Side-chain substitutions in a nanobody directed against bacterial ribosome hibernation promoting factor

A tyrosine near the start of a helix was the most distinctive residue of the site on bacterial ribosome hibernation promoting factor, offering a nanobody both an aromatic surface and a hydroxyl group. All structures and binding effects described here were computed, and none should be taken as an experimental measurement.

Target sequence: MQITITGHKIDITPALRKYTEEKVAKVKRYLNATISAHVVLKVEKLSHIAEVTIHANNVDLHGVEKTGNLYAAIDNVMDKIDRQAKKHKGKIQTKRKGAKSASDS

Starting nanobody sequence: EVQLVESGGGLVQPGGSLRLSCAASDYSGRMFMNGWYRQAPGKGREFVAAIFSSGGTVYADSVKGRFTISRDNSKNTVYLQMNSLRAEDTAVYYCAAERDISVTDMYWGQGTQVTVSS

A model of the two together, with the target as the first chain:
């Protein structure tokens, strides 16, 4: 998976990059073929914003979180992305089981 | 202003262990990130490990499984436990901290020398 991290009015330090990459990479356990992830990290006044878009073969996931702490914004947005990924995996499993049962019967 | 003081460096044989400490002075808030970087002679500064306010940790691939970062908030001290040391770990180790919500506002220690040699 290709991960692009863009900073707006912030420097993407090695620690921040590593933290973000590790959080984003974990979504692969719910998705079949992850192609790319785009992360935008920015500051507006006292608000820190993390926006994540993930493109996979059969699904696109998107989230935005705004907090007073950039690391918290990343954590929160990835919780949203994880929930979306889990929901998508559940739909695939239910559809496959249903189709398989009908085919076998 | 936050000042960071490293200690615990020294000379150790390959396969040995050291524990580095980074004490923060003039510190009344929490750090969003505490980390360690290192610089070998003639090379650039390299990320080693970080611990975040959430308690999460990240490591450079070259040290994962051998080094452990931890924090004692009651003492405002961050530790780097270095096990299974190798010659390529020889460097000046710097602690770093990020106090506020701006990731560009980093504090650095003066560094402590770690030398791994038989």
């Amino acid at each position: 998976m290709q991960i692009t991290i863009t900073g707006h009015k912030i420097d993407i330090t090695p620690a921040l990059r590593k933290y973000t990459e590790e959080k984003v990479a974990k979504v692969k356990r719910y998705l079949n073929a992850t192609i790319s992830a785009h992360v935008v990290l920015k500051v507006e006044k006292l608000s820190h914003i993390a926006e994540v878009t993930i493109h996979a073969n059969n699904v696109d996931l998107h989230g935005v979180e705004k907090t007073g702490n950039l690391y918290a914004a990343i954590d929160n947005v990835m919780d949203k992305i994880d929930r979306q990924a889990k929901k998508h995996k559940g739909k695939i499993q239910t559809k496959r089981k249903g189709a398989k049962s009908a085919s076998d019967s | 202003e936050v000042q960071l003081v490293e200690s615990g460096g020294g000379l150790v044989q390959p396969g040995g262990s050291l524990r580095l400490s980074c004490a923060a002075s003039d510190y009344s808030g929490r750090m969003f990130m505490n980390g360690w970087y290192r610089q070998a002679p003639g090379k650039g500064r390299e990320f080693v490990a970080a611990i975040f306010s959430s308690g999460g940790t990240v490591y450079a691939d070259s040290v994962k499984g051998r080094f452990t970062i931890s924090r004692d908030n009651s003492k405002n001290t961050v530790y780097l436990q270095m096990n299974s040391l190798r010659a390529e770990d020889t460097a000046v180790y710097y602690c770093a901290a990020e106090r506020d919500i701006s990731v560009t506002d980093m504090y650095w220690g003066q560094g402590t020398q770690v030398t791994v040699s038989s």

Residues were numbered sequentially along each chain, without an antibody numbering scheme. In the starting model, that tyrosine, target Tyr71, lay against nanobody Phe32, Met33 and Phe52 and formed a hydrogen bond with nanobody Glu98. A neighbouring target helix presented Pro14, Ala15 and Tyr19 for packing, while its Lys18 and Glu22 formed salt bridges with Asp61 and Lys64 of the nanobody framework. Each candidate carried one substitution in the nanobody and was compared with the parent sequence, meaning the best design up to that point.

The first candidate, p.Phe32Tyr in CDR1, ranked level with the parent sequence. Both rings rested against target Asn69 and Tyr71. The added hydroxyl found no hydrogen-bonding partner on the target, so it apparently contributed little, and phenylalanine was retained.

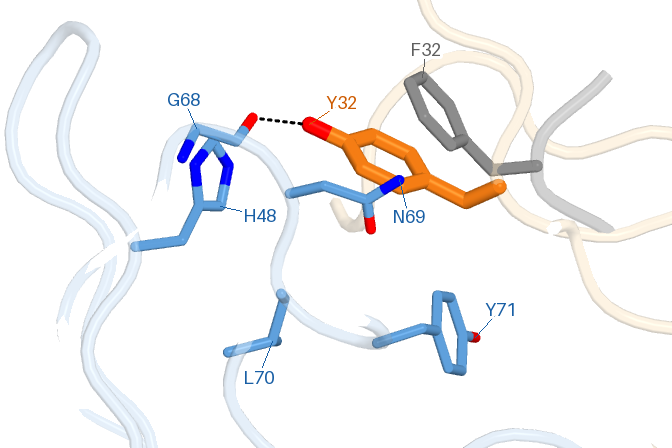
The p.Phe32Tyr substitution, with the old side chain in gray, the new one in orange, and target residues, including Asn69 and Tyr71, in blue. Each close-up shows one of several predicted models, with close polar atoms joined by dashes; the text goes by what most predictions agree on, which may be fewer bonds.

At the same position, p.Phe32Leu was predicted to bind better. Leucine met the same target residues, Asn69 and Tyr71, so the contacts alone did not explain the gain. A smaller, more flexible hydrophobic group may have fitted this surface more comfortably than either aromatic ring. Leu32 entered the parent sequence.

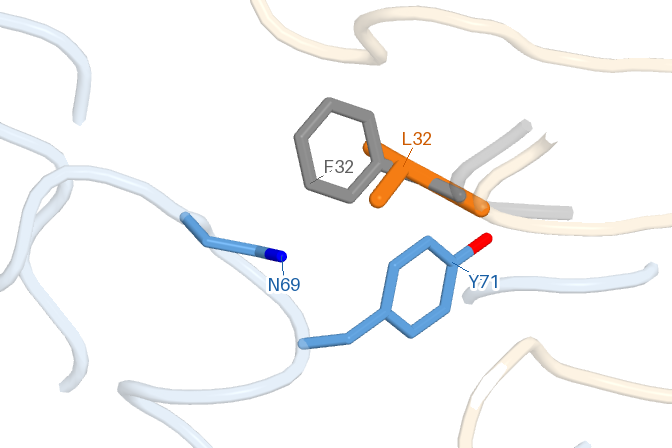
Position 32 in p.Phe32Leu, beside target Asn69 and Tyr71.

In CDR2, p.Thr57Ile was predicted to be harmless but brought no advantage. Threonine only grazed target Glu22, as did isoleucine. With so little target surface within reach, replacing a hydroxyl with hydrocarbon probably buried nothing useful, and Thr57 stayed.

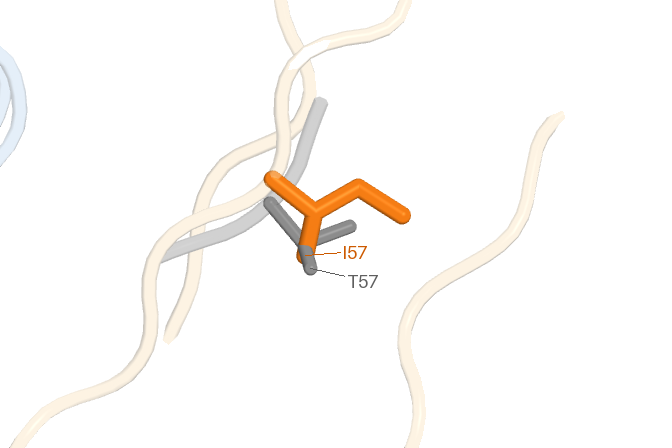
The p.Thr57Ile substitution, with no target residue near enough to be drawn.

One residue along, p.Val58Arg scored far below the parent sequence and was rejected. Valine had been seated against target Lys18, Tyr19 and Glu22, whereas the arginine variant could not be placed on the target with confidence. Although arginine could in principle pair with Glu22, its length and a positive charge near Lys18 may have been incompatible with a space that suited a compact, nonpolar residue.

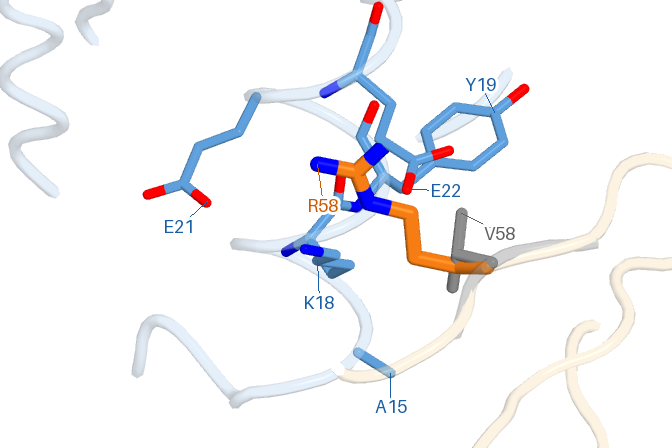
The p.Val58Arg variant laid onto the earlier design's pose, with target Lys18, Tyr19 and Glu22.

The CDR3 substitution p.Ser102Phe was expected to hurt binding. Serine had touched target Val43, and phenylalanine kept that contact while also reaching His48 on a target strand. The contacts did not account for the loss, but they showed that touching more of the target did not guarantee a better prediction. Serine was kept.

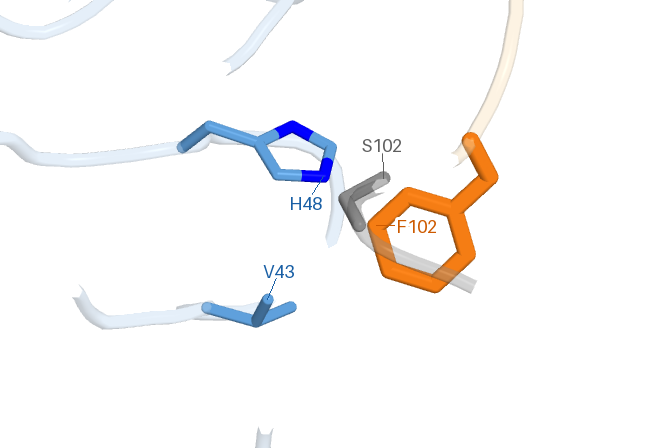
The p.Ser102Phe substitution near target Val43 and His48, with the old binder laid onto the new pose.

With p.Glu98Leu, also in CDR3, the nanobody was predicted to bind far worse. In the parent sequence the glutamate formed hydrogen bonds with target Thr13 and Tyr71; without it, no reliable binding arrangement emerged. Leucine has no side-chain oxygen to accept such bonds, which suggested that the two target hydroxyls needed a polar partner here. Glu98 was retained.

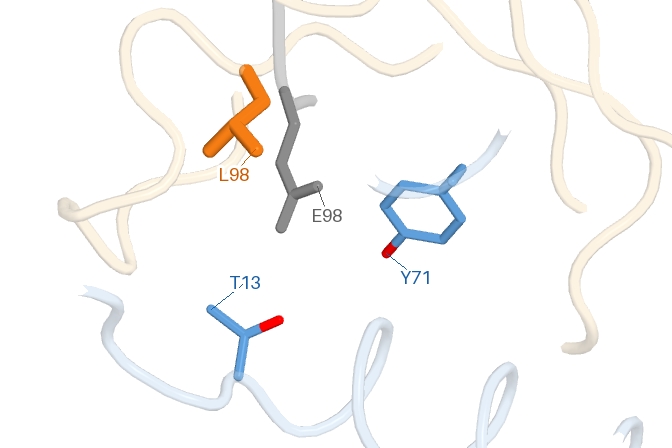
Position 98 in p.Glu98Leu, shown with target Thr13 and Tyr71.

The candidate carrying p.Thr104Leu in CDR3 ranked about the same as the parent sequence. Threonine had rested against Asp11 in a target loop, while leucine made no persistent contact with the target. Elsewhere, nanobody Lys64 came close to the like-charged target Lys18. Neither difference had an evident net effect, and the substitution was not adopted.

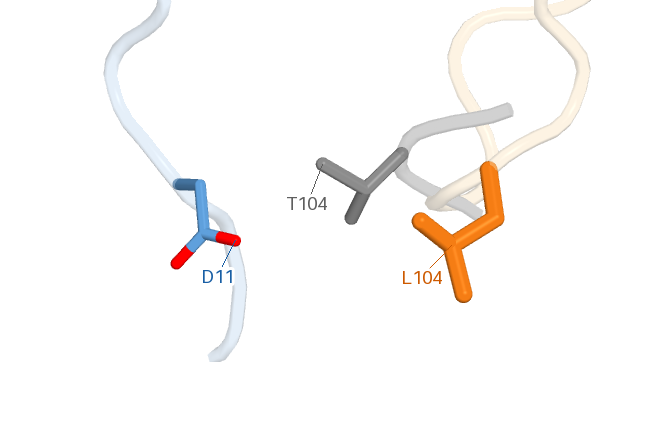
The p.Thr104Leu substitution next to target Asp11.

In CDR2, p.Phe52Tyr was predicted to be very harmful. The phenylalanine had lain against both target tyrosines, Tyr19 and Tyr71, and the variant gave no dependable model of the complex. A hydroxyl lengthens the ring and is costly to remove from water, either of which could have been unfavourable in this largely hydrophobic setting. The parent sequence was unchanged.

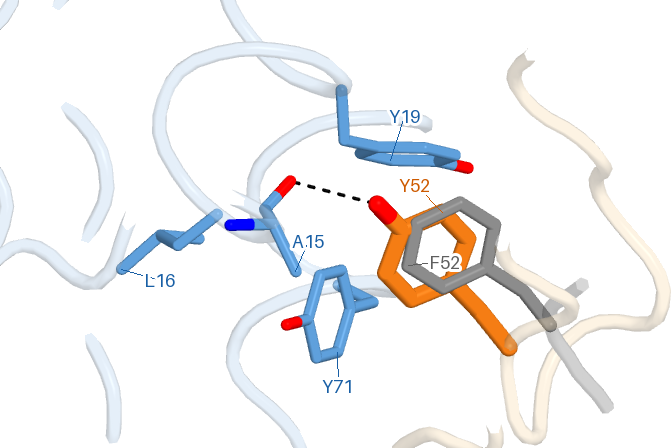
Position 52 in p.Phe52Tyr, among target Ala15, Leu16, Tyr19 and Tyr71.

Back in CDR3, p.Ser102Tyr scored on a par with the parent sequence and was not carried forward. Tyrosine, like serine, touched target Val43, without the His48 contact made by phenylalanine. Because this large ring was tolerated, bulk alone could not explain the earlier result with phenylalanine.

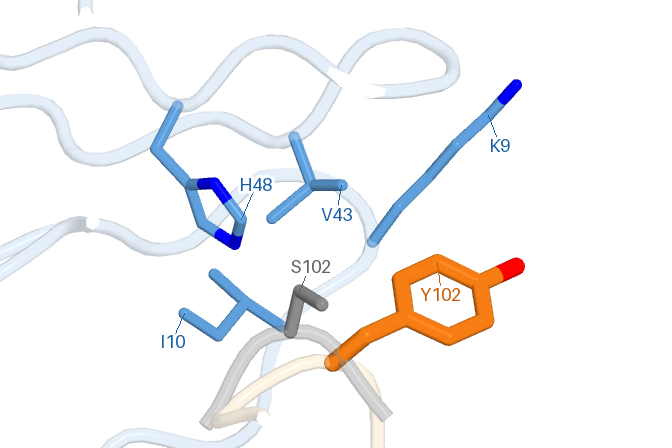
The p.Ser102Tyr substitution, with target Lys9, Ile10, Val43 and His48.

The CDR2 candidate p.Ala50Met ranked far worse and was discarded. Alanine had made only glancing contact with target Ala15, and the methionine variant had no well-defined position on the target. The light contact evidently did not signal spare room: a longer side chain may have obstructed the close approach of the target helix.

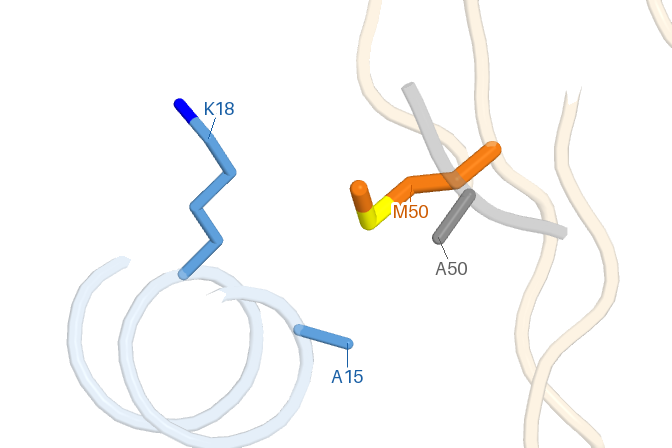
Position 50 in p.Ala50Met, near target Ala15 and Lys18.

Further along CDR2, p.Ser54Thr was predicted to bind far better. Serine had scarcely reached target Tyr19, but threonine formed a hydrogen bond with it and also nestled against Tyr71 and Ala72. Threonine keeps the hydroxyl of serine and adds a methyl group, which plausibly supplied the new packing while steadying the hydroxyl towards Tyr19. One small residue thus engaged both target helices. The parent sequence now carried Leu32 and Thr54.

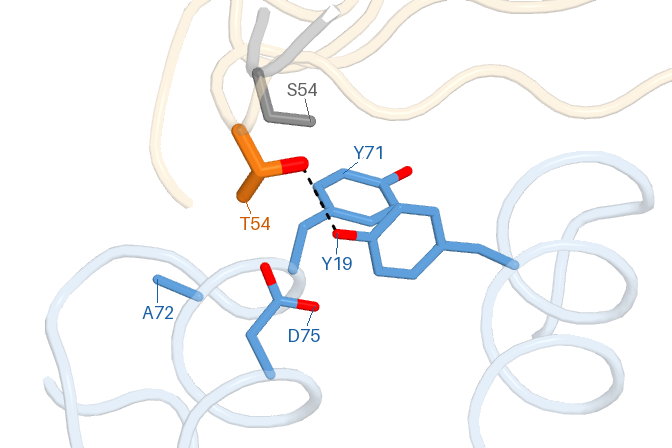
The p.Ser54Thr substitution, with target Tyr19, Tyr71, Ala72 and Asp75.

Repeated on this background, p.Thr104Leu again ranked level with the parent sequence. The contact between threonine and target Asp11 was lost as before, and leucine found no stable replacement. The two results together suggested that this contact contributed little. Thr104 remained.

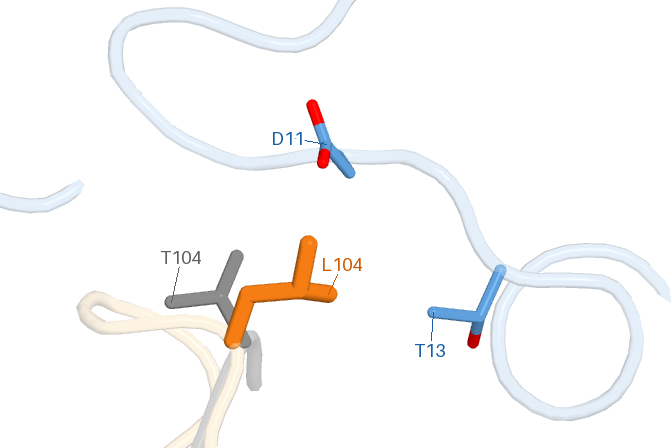
Position 104 in p.Thr104Leu, shown with target Asp11 and Thr13.

When p.Phe52Tyr was revisited alongside Thr54, it scored below the parent sequence, though by less than before. This time the complex could be modelled. Tyrosine preserved the phenylalanine's packing against target Ala15, Tyr19 and Tyr71 and added a hydrogen bond to the Ala15 backbone, while nanobody Glu98 gained one to target Thr13. These bonds apparently failed to repay the cost of accommodating the hydroxyl, and Phe52 was kept.

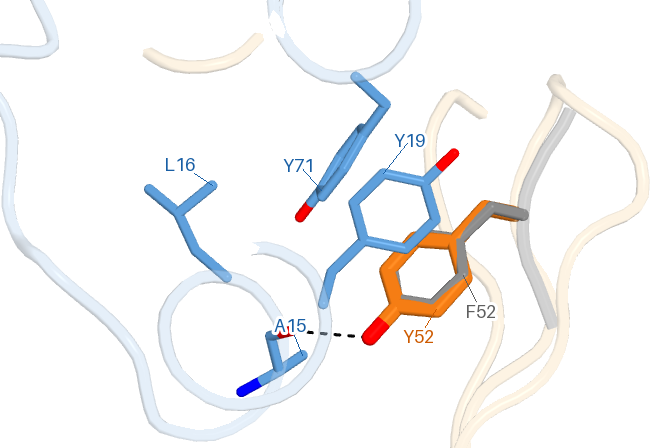
The p.Phe52Tyr substitution on the Thr54 background, with target Ala15, Leu16, Tyr19 and Tyr71.

In CDR3, p.Asp100Phe was expected neither to help nor to hurt. The aspartate had no lasting contact with the target, and the phenylalanine established none. Even exchanging a charge for an aromatic ring mattered little, presumably because the side chain lay outside the interface. Asp100 was left in place.

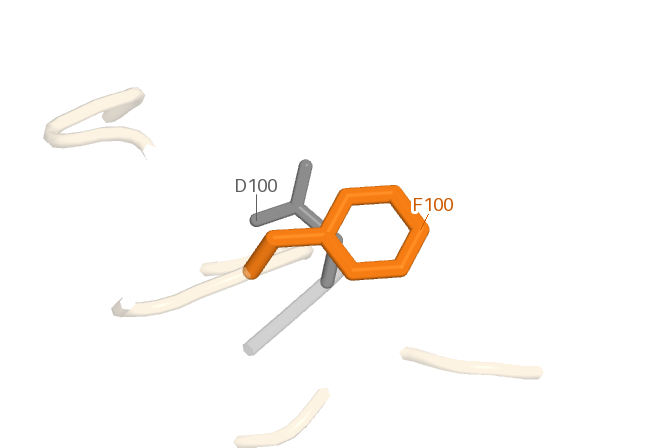
The p.Asp100Phe substitution, with no target residue close enough to appear.

The candidate with p.Tyr59Glu in CDR2 scored much like the parent sequence and was set aside. Both side chains merely brushed target Lys18 and Glu22. The new carboxylate formed no salt bridge with Lys18 and was probably too peripheral for either target charge to matter much.

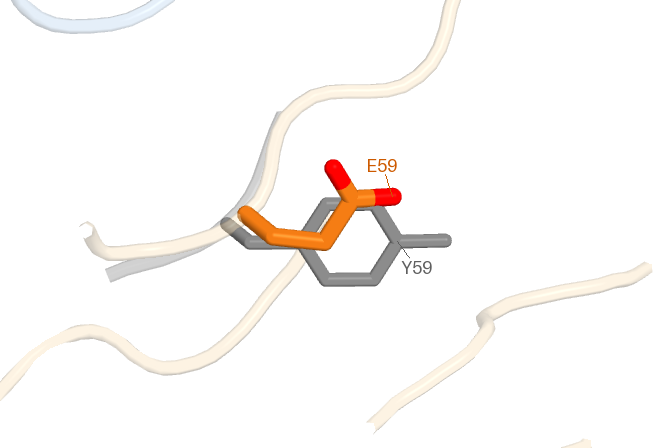
Position 59 in p.Tyr59Glu, with no target residue within drawing range.

Shortening a CDR3 side chain through p.Ser102Ala was predicted to be neutral. In this parent sequence, serine made only a faint contact with target His48, and alanine made no consistent contact at all. The serine hydroxyl therefore seemed dispensable, although its removal offered no gain and was not adopted.

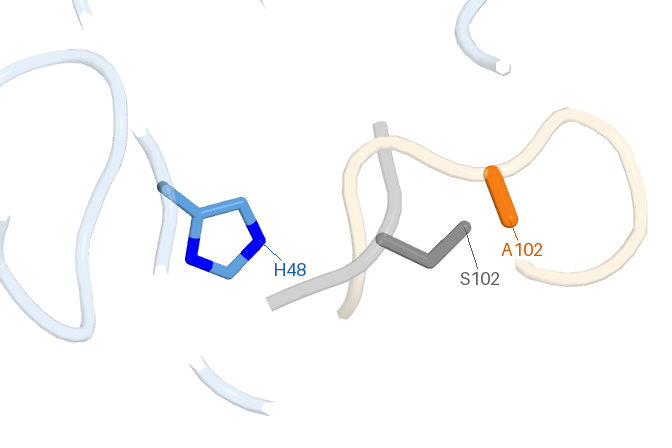
The p.Ser102Ala substitution beside target His48.

At the adjacent CDR3 position, p.Ile101Leu ranked about equally with the parent sequence. Isoleucine lay against target His48 and formed a backbone hydrogen bond with it. Leucine preserved both interactions and additionally touched target Leu46. A main-chain bond need not depend on side-chain branching, which may explain why the isomers were interchangeable. Ile101 was retained.

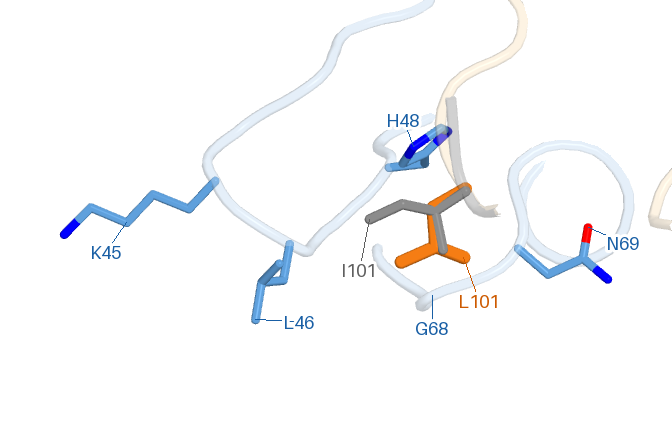
Position 101 in p.Ile101Leu, with target residues including Lys45, Leu46 and His48.

The best design overall combined p.Phe32Leu and p.Ser54Thr. It ranked far better than the starting nanobody, although its interface was predicted with only moderate confidence.

Final nanobody sequence: EVQLVESGGGLVQPGGSLRLSCAASDYSGRMLMNGWYRQAPGKGREFVAAIFSTGGTVYADSVKGRFTISRDNSKNTVYLQMNSLRAEDTAVYYCAAERDISVTDMYWGQGTQVTVSS

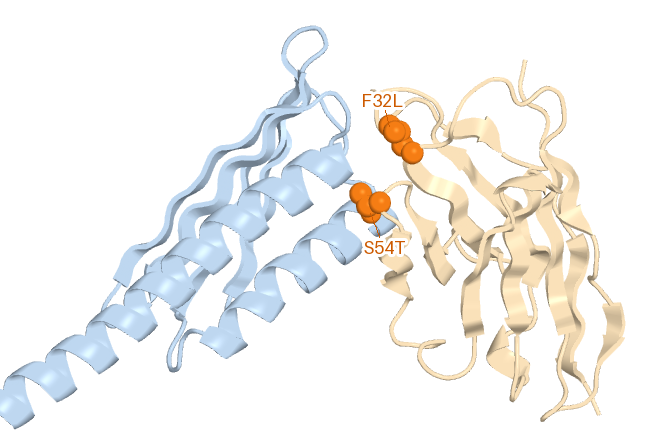
The final complex, with the target in pale blue, the nanobody in pale orange, and the side chains that differ from the start as orange spheres.

Taken together, the predictions favoured a closely fitted, mostly hydrophobic surface against target Ala15, Tyr19 and Tyr71, with precisely placed polar groups. On the nanobody, this meant leucine rather than an aromatic ring at position 32, phenylalanine at 52, a small residue at 50 and a compact nonpolar one at 58. Threonine at 54 joined a hydrogen bond to target Tyr19 with packing on Tyr71 and Ala72, and glutamate at 98 supplied a partner for the Tyr71 hydroxyl. The final model also relied on nanobody Met33, Tyr37 and Phe47 around target Pro14 and Ala15, on the Ser53 hydrogen bond to target Asn69, on Val103 against target Ile10 and Leu16, and on the salt bridges from Asp61 and Lys64, although none of these was tested by substitution.

Nanobody positions 57, 59, 100 and 104 tolerated the replacements tried without benefiting, and position 101 accepted either isoleucine or leucine against target His48. The predictions argued against a long side chain at 50, a hydroxyl on the ring at 52, arginine at 58, a nonpolar replacement at 98 and phenylalanine at 102. Against this target, they favoured small adjustments of shape around the two tyrosines over added bulk.